Biochemist: What are the two sequences?

Structural biologist: The target is a TonB-dependent receptor plug domain-containing protein from a Gemmatimonadota bacterium, possibly just one domain of it: MLTRAHSHLLVAAVLLATGCASSGESGPRRSRDVITSEELMEVPHSTVFDAVRALRPRWLQPRNMGSLRSQVQQTPRVYVDGQFRGDLVELSRYAPNEVEEIRYMNASDATTRFGTNHVAGAIIVTTRRR

The starting binder is a nanobody of 120 residues: QVQLQESGGGLVQPGGSLRLSCTASESISSLYSVGWYRQISGKERELVARIEIGSGSTDYSDSVKGRFTITRDNTKNTVYLQMNSLKRGDTAVYYCNALQLVGGYATLIWGQGTQVTVSS

This is the structural model for those sequences.
């Protein structure tokens, strides 16, 4: 009876120590809506497109357009240093080491910032030379 | 995986015309967009023209508007770039590109490029 109680206490202590150490190191740099330059450098990728696909694949998901002008899906619109550049192909023009931050903006926020026609939101690239 | 094959590049005099072709190994109706990019020597690759396959919507860079026309032929799985009134500044390697949406994933596909040289 007493020996079983001591075994359970030892197992509990080990689990708690492990859990605490793991949760403390991933702060704001791991936000779902931001990829920082530090995160980009953790694993090599050839382009920003490859990095976004690996790190935030849901940013690249198309959305159905319900407008009378189009019956097709839209992908996020791409902005680089405040300038509209086009669709997701533009992310392949940049290497991760040229980038300070990549941000996703949902449809509501992108519409507020940039106007209509942002059903899939926007991807915003800030280069190190801003 | 879709493959793209470019053709139609070559040498042409200023004021001349060329038509580039980009043929896909599968139906282009499965692609989101097809476009032409070019790389002028010493510069970054830039958009020339793009067509969204479903809507037919087109985009052109300012430098080619009124001179270049992008079109598609779904029956031949081909996208064309008609280049008229060519200038020396249009000399570049032209790349075909496709954006494909498969199972909620975006995939980029590039051709090998074709040289266009505008020279007297």

Numbering runs sequentially along each chain and follows no antibody scheme. The structures and the effects on binding all come from prediction, so they are plausible estimates rather than measurements.

Biochemist: What is the site like?

Structural biologist: Target helices supply the hydrophobic Phe49, Pro57, Leu60, Leu88 and Val89, along with Arg53, Glu90, Ser92 and Arg93. Its loops add Gln61, Pro62, Gln73 to Thr75, and Asp87. The binder approaches with its three CDR loops and part of its framework.

Biochemist: What happens with glycine 104 to arginine plus alanine 106 to glycine in the binder?

Structural biologist: That variant ranks worse. In CDR3, Gly104 grazes the target's Gln61 and Pro62, and Ala106 rests on its Phe49. The variant cannot be placed reliably. Added bulk or the lost methyl group could be responsible, but the two are not separated.

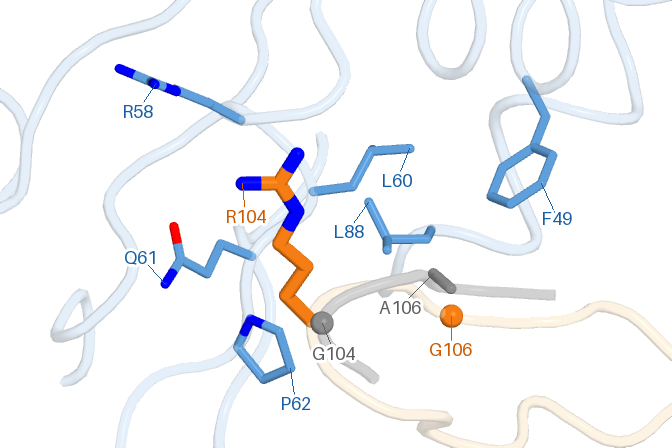
Glycine 104 to arginine and alanine 106 to glycine near target Phe49, Gln61 and Pro62, with old side chains gray, new ones orange and target residues blue. These views use one predicted model apiece and draw its polar contacts as dashes; the discussion ignores those that don't recur across predictions.

Biochemist: And tyrosine 32 to aspartate?

Structural biologist: It is inferior by the score. This CDR1 tyrosine lies against the target's Gln74 and Thr75. With aspartate the binding mode is uncertain, and I suspect a short, charged group cannot replace the ring's broad surface.

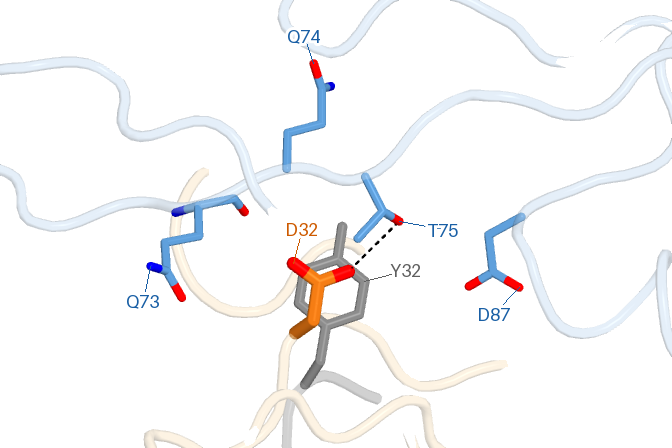
Tyrosine 32 to aspartate, with target Gln73, Gln74, Thr75 and Asp87.

Biochemist: What about tyrosine 32 to leucine together with leucine 108 to arginine?

Structural biologist: The pair ranks far worse, and no dependable complex emerges. Besides removing the ring beside the target's Thr75, it puts a charge where CDR3's Leu108 meets the target's hydrophobic Phe49 and Val89. Either change could hurt.

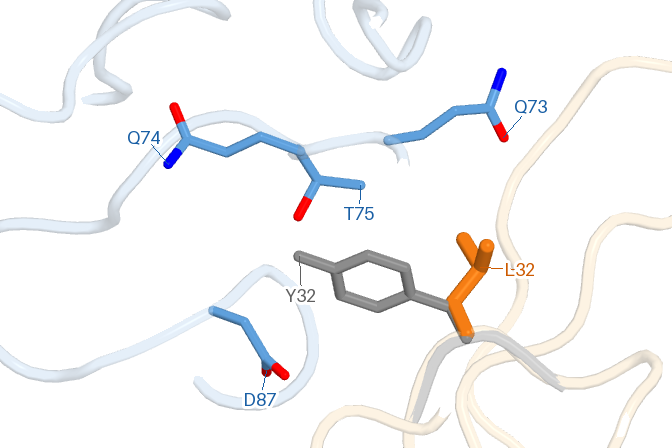
Tyrosine 32 to leucine, overlaid on the parent's pose, with target Gln73, Gln74, Thr75 and Asp87.

Biochemist: Leucine 108 to glycine, on its own?

Structural biologist: This ranks worse than the parent sequence. Glycine has no side chain to span the target's Phe49 and Val89, and the binder's placement becomes doubtful. Those two residues probably need nonpolar cover.

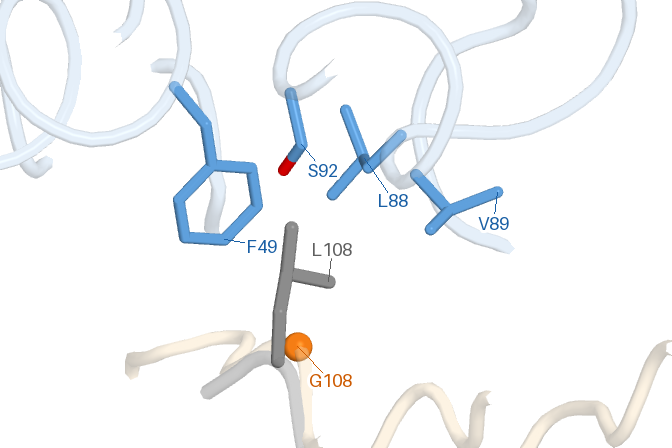
Leucine 108 to glycine, with target Phe49, Leu88, Val89 and Ser92.

Biochemist: Suppose tyrosine 32 to aspartate and leucine 108 to glycine are combined?

Structural biologist: The result is far inferior by the score, a bigger drop than with either alone. There is again no trustworthy arrangement to inspect. Presumably the costs accumulate, since one mutation affects the target's Thr75 loop and the other its Phe49 and Val89 patch.

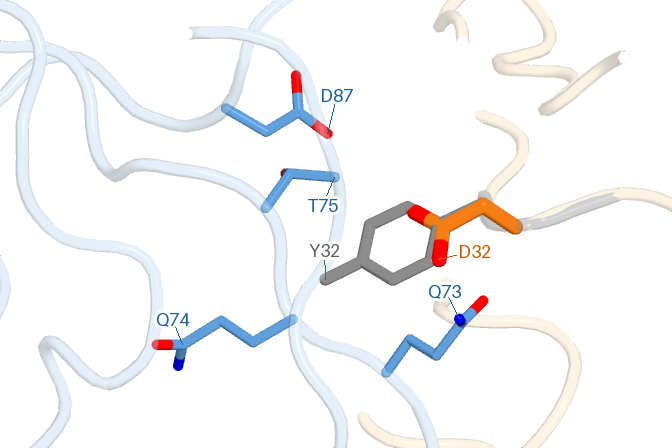
Tyrosine 32 to aspartate, superimposed on the parent's pose, beside target Gln73, Gln74, Thr75 and Asp87.

Biochemist: How does arginine 50 to glycine fare with threonine 107 to valine?

Structural biologist: It ranks worse. Arg50, in CDR2, forms a salt bridge with the target's Asp87, while Thr107, in CDR3, only brushes the target's Phe49 and Arg53. Losing the charge pair is my suspect, but both residues change and the new geometry is unresolved.

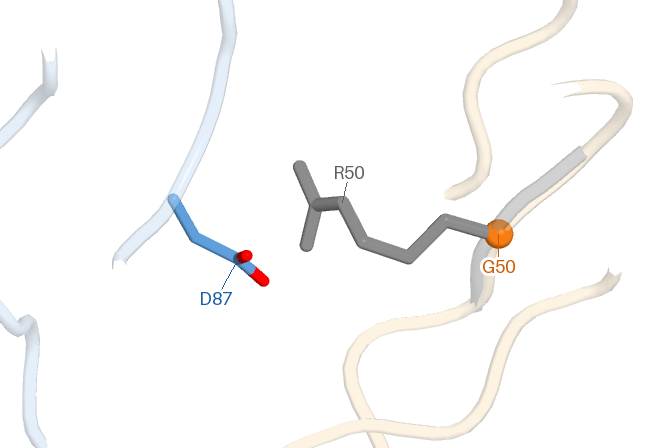
Arginine 50 to glycine, laid onto the parent's pose, with target Asp87.

Biochemist: And arginine 50 to tryptophan with glycine 104 to histidine?

Structural biologist: Also inferior by the score, with no settled position on the target. Tryptophan cannot offer the target's Asp87 a positive charge, and histidine adds bulk near its Gln61 and Pro62. I cannot divide the blame. The starting design is still the parent sequence.

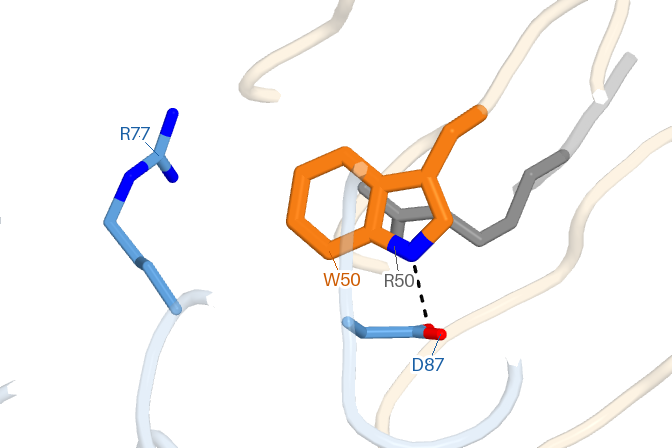
Arginine 50 to tryptophan, with target Arg77 and Asp87.

Biochemist: What does leucine 99 to tyrosine do?

Structural biologist: It makes the design rank far worse. This CDR3 leucine nestles against the target's Leu88. The tyrosine variant has no reliable fit, perhaps because a longer, rigid ring with a hydroxyl is poorly suited to that hydrophobic space.

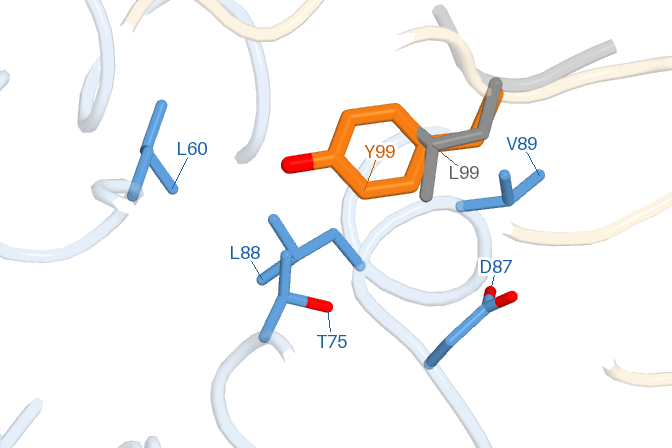
Leucine 99 to tyrosine, with target Leu60, Thr75, Asp87, Leu88 and Val89.

Biochemist: Serine 29 to phenylalanine?

Structural biologist: The ranking is essentially unchanged. Neither residue at this CDR1 position keeps in contact with the target, so the ring seems to have nothing to work on. The parent sequence keeps its serine.

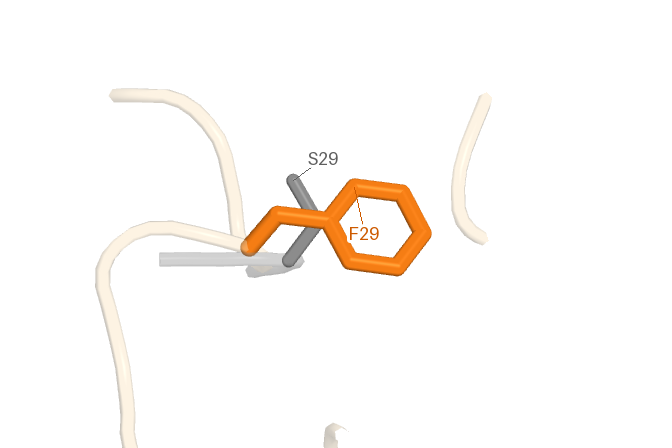
Serine 29 to phenylalanine, with no target residue near enough to draw.

Biochemist: What about aspartate 59 to serine and threonine 107 to serine?

Structural biologist: That pair is superior by the score and becomes the parent sequence. Position 59, in CDR2, makes no lasting target contact before or after. Ser107 gives up threonine's faint contact with the target's Phe49 and Arg53, and the framework's Glu44 loses its salt bridge to target Arg93. These contacts do not explain the gain, and neither mutation can be credited alone.

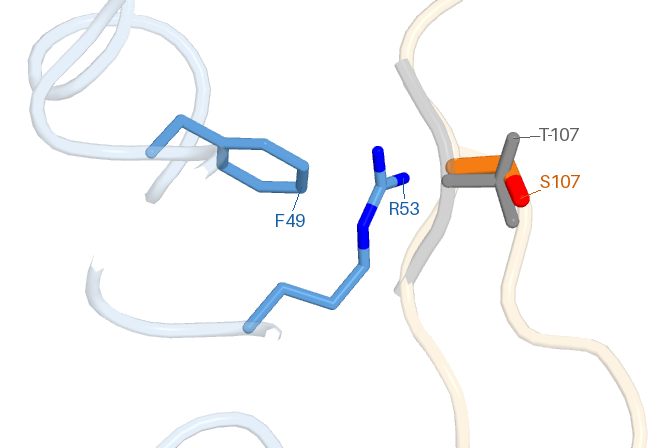
Threonine 107 to serine, with target Phe49 and Arg53.

Biochemist: And leucine 101 to phenylalanine?

Structural biologist: It ranks better and is carried forward. This CDR3 leucine sits against the target's Pro62 and Thr75, and phenylalanine keeps both while reaching its Leu88. Nearby, the binder's Tyr105 now leans on target Arg53, and the binder's Ala106 gains a backbone hydrogen bond to Arg53 and a contact with target Leu60. A flat ring suits a proline surface and may help seat the whole loop.

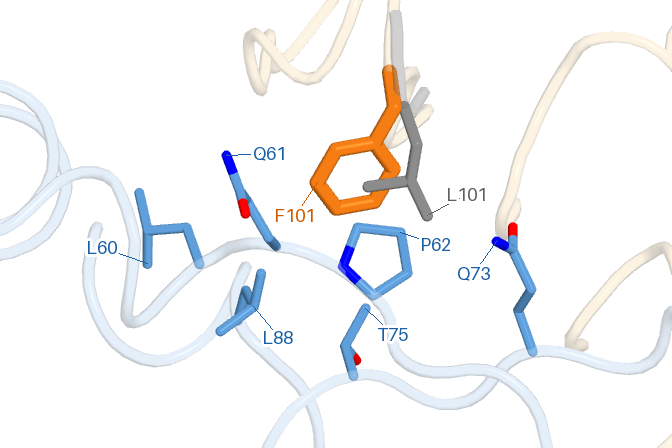
Leucine 101 to phenylalanine, with target Leu60, Pro62, Thr75 and Leu88.

Biochemist: How does arginine 50 to lysine compare?

Structural biologist: Lysine is superior by the score, so it joins the parent sequence. It keeps the salt bridge to the target's Asp87 and drops a contact that arginine now makes with Val89. The binder's Tyr32 settles against target Gln73 and hydrogen bonds to its backbone, and the Glu44 bridge to target Arg93 returns. In exchange, the binder's Ser33 loses its hydrogen bond to Asp87, and Phe101 leaves target Leu88. The slimmer cation may allow a better overall fit.

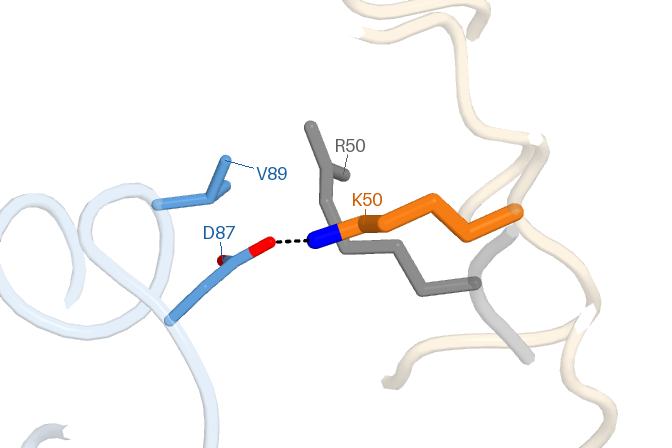
Arginine 50 to lysine, with target Asp87 and Val89.

Biochemist: Phenylalanine 101 to tryptophan?

Structural biologist: That ranks worse. Tryptophan retains the target's Pro62 and Thr75, adds its Leu60 and Leu88, and hydrogen bonds to the Leu60 backbone. However, the binder's Ala106 comes away from target Phe49. The larger ring might displace the loop, though the contacts give no clear explanation. More contacts need not mean stronger predicted binding.

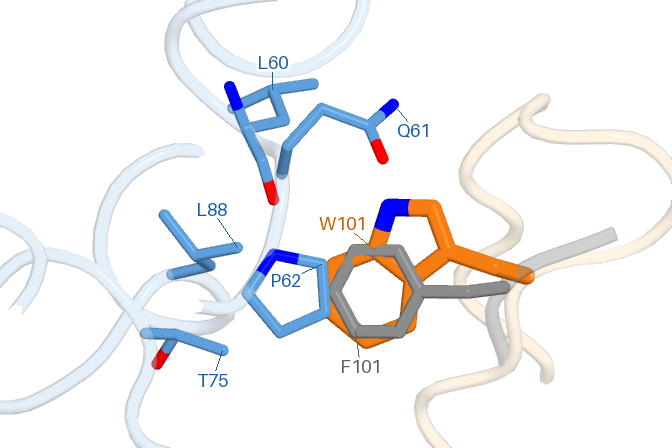
Phenylalanine 101 to tryptophan, with target Leu60, Pro62, Thr75 and Leu88.

Biochemist: What happens with leucine 108 to glutamate?

Structural biologist: It is far inferior by the score. Glutamate still touches the target's Phe49 and gains a hydrogen bond to its Ser92, but it abandons Val89, and the binder's Ala106 loses Phe49. One hydrogen bond probably cannot pay for placing a charge on a greasy patch. As with glycine, leucine's nonpolar cover is missing.

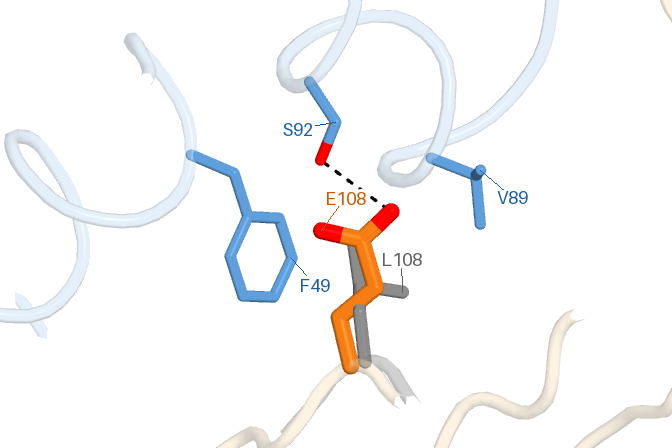
Leucine 108 to glutamate, with target Phe49, Val89 and Ser92.

Biochemist: And lysine 50 to tyrosine?

Structural biologist: Tyrosine ranks worse. The salt bridge gives way to glancing contacts with the target's Phe84, Gly86 and Asp87. The binder's Tyr32 shifts from target Gln73 to Gln74, and its Glu44 leaves target Arg93 and sits near the like-charged target Glu98. A hydrogen bond from the framework's Tyr37 to target Glu90 apparently does not compensate. This single mutation supports the idea that Asp87 prefers a positive partner.

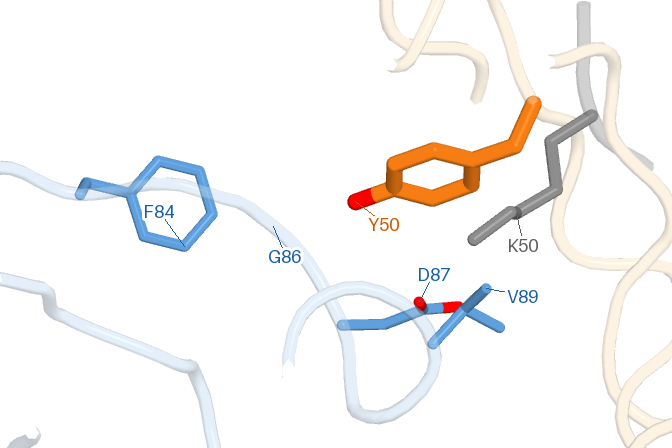
Lysine 50 to tyrosine, with target Phe84, Gly86, Asp87 and Val89.

Biochemist: What about phenylalanine 101 to glutamate?

Structural biologist: The variant ranks far worse. Glutamate hardly reaches the target's Pro62 and loses Thr75. The binder's Tyr32, Tyr105 and Ala106 find new contacts with target Pro62, Gln61 and Leu60, respectively, but Tyr32 loses its hydrogen bond to target Gln73, and Ala106 leaves target Phe49. Taken with leucine and tryptophan, this suggests a spot for a hydrophobic group about the size of phenylalanine.

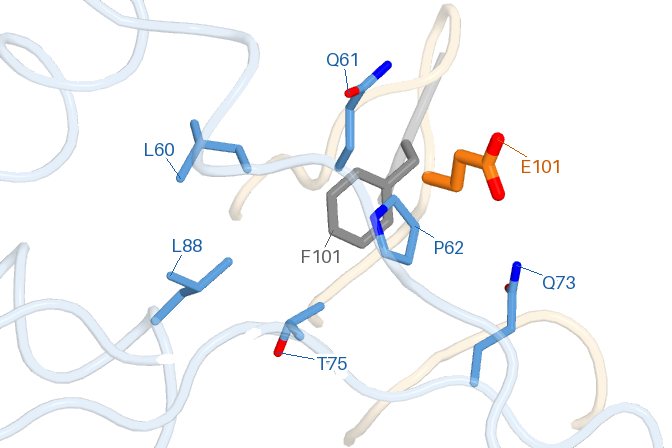
Phenylalanine 101 to glutamate, with target Leu60, Gln61, Pro62 and Thr75.

Biochemist: Asparagine 97 to tyrosine?

Structural biologist: This is superior by the score and becomes the parent sequence. Both residues, at the base of CDR3, contact the target's Val89, but a ring probably covers it better than a small polar amide. In the framework, Tyr37 now touches and hydrogen bonds to target Glu90, and Arg45 regains a backbone hydrogen bond to target Arg93. The binder's Ala106 loses target Phe49 here too, so that loss alone does not decide the ranking.

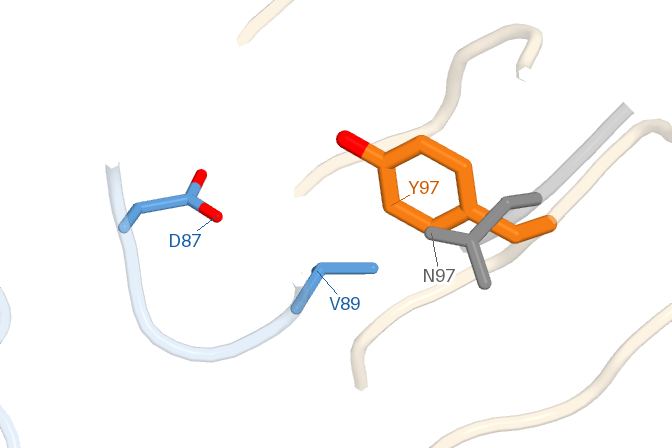
Asparagine 97 to tyrosine, with target Asp87 and Val89.

Biochemist: And leucine 99 to alanine?

Structural biologist: Alanine is far inferior by the score. In the current parent sequence, Leu99 lies against the target's Phe49, whereas alanine makes no sustained target contact. The binder's Ala106 returns to Phe49 without rescuing the design. Since tyrosine also fares badly, the position seems to need a medium-sized aliphatic side chain.

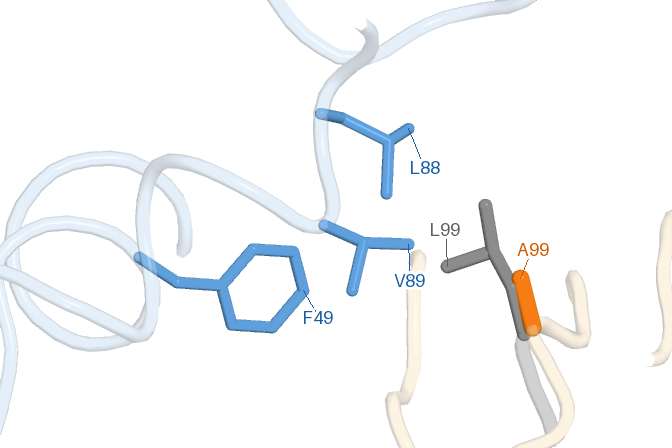
Leucine 99 to alanine, with target Phe49, Leu88 and Val89.

Biochemist: Which design comes out best overall?

Structural biologist: The one combining arginine 50 to lysine, aspartate 59 to serine, asparagine 97 to tyrosine, leucine 101 to phenylalanine and threonine 107 to serine. It ranks far better than the start, and its interface is predicted with confidence.

Its sequence is: QVQLQESGGGLVQPGGSLRLSCTASESISSLYSVGWYRQISGKERELVAKIEIGSGSTSYSDSVKGRFTITRDNTKNTVYLQMNSLKRGDTAVYYCYALQFVGGYASLIWGQGTQVTVSS

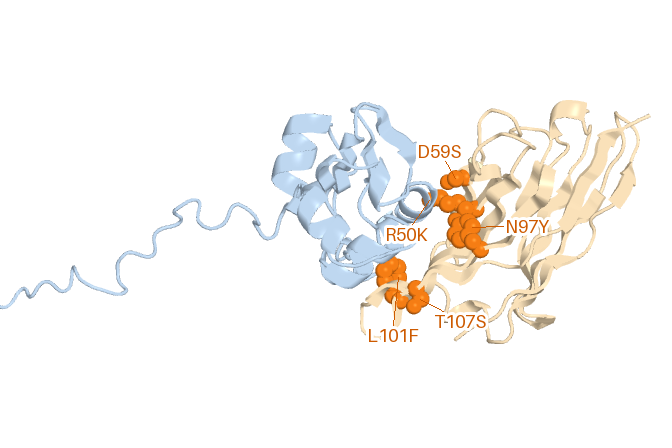
The whole final complex, with the target pale blue, the binder pale orange and side chains that differ from the start as orange spheres.

Biochemist: So what does this target want from a binder?

Structural biologist: The predictions favor close-fitting nonpolar cover for the target's Phe49 and Val89. The binder's Leu99 meets Phe49, its Leu108 spans both, and its aromatic Tyr37, Tyr97 and Trp110 gather around Val89. They also favor phenylalanine at binder position 101, against target Pro62 and Thr75, and tyrosine at 32, against target Gln73 and Thr75. Further along CDR3, Tyr105 and Ala106 cover target Pro57 and Leu60.

Among polar contacts, they favor a positive charge at binder position 50 for target Asp87, with lysine ahead of arginine. The modelled interface also has hydrogen bonds from the binder's Tyr37 to target Glu90, and from the backbone of its Arg45 and Ala106 to target Arg93 and Arg53, respectively.

They argue against acidic residues at binder positions 32, 101 and 108, against shrinking 99 or 108, and against a neutral ring at 50. Extra bulk is disfavored too when it means tyrosine at 99 or tryptophan at 101, even though that tryptophan touches more of the target.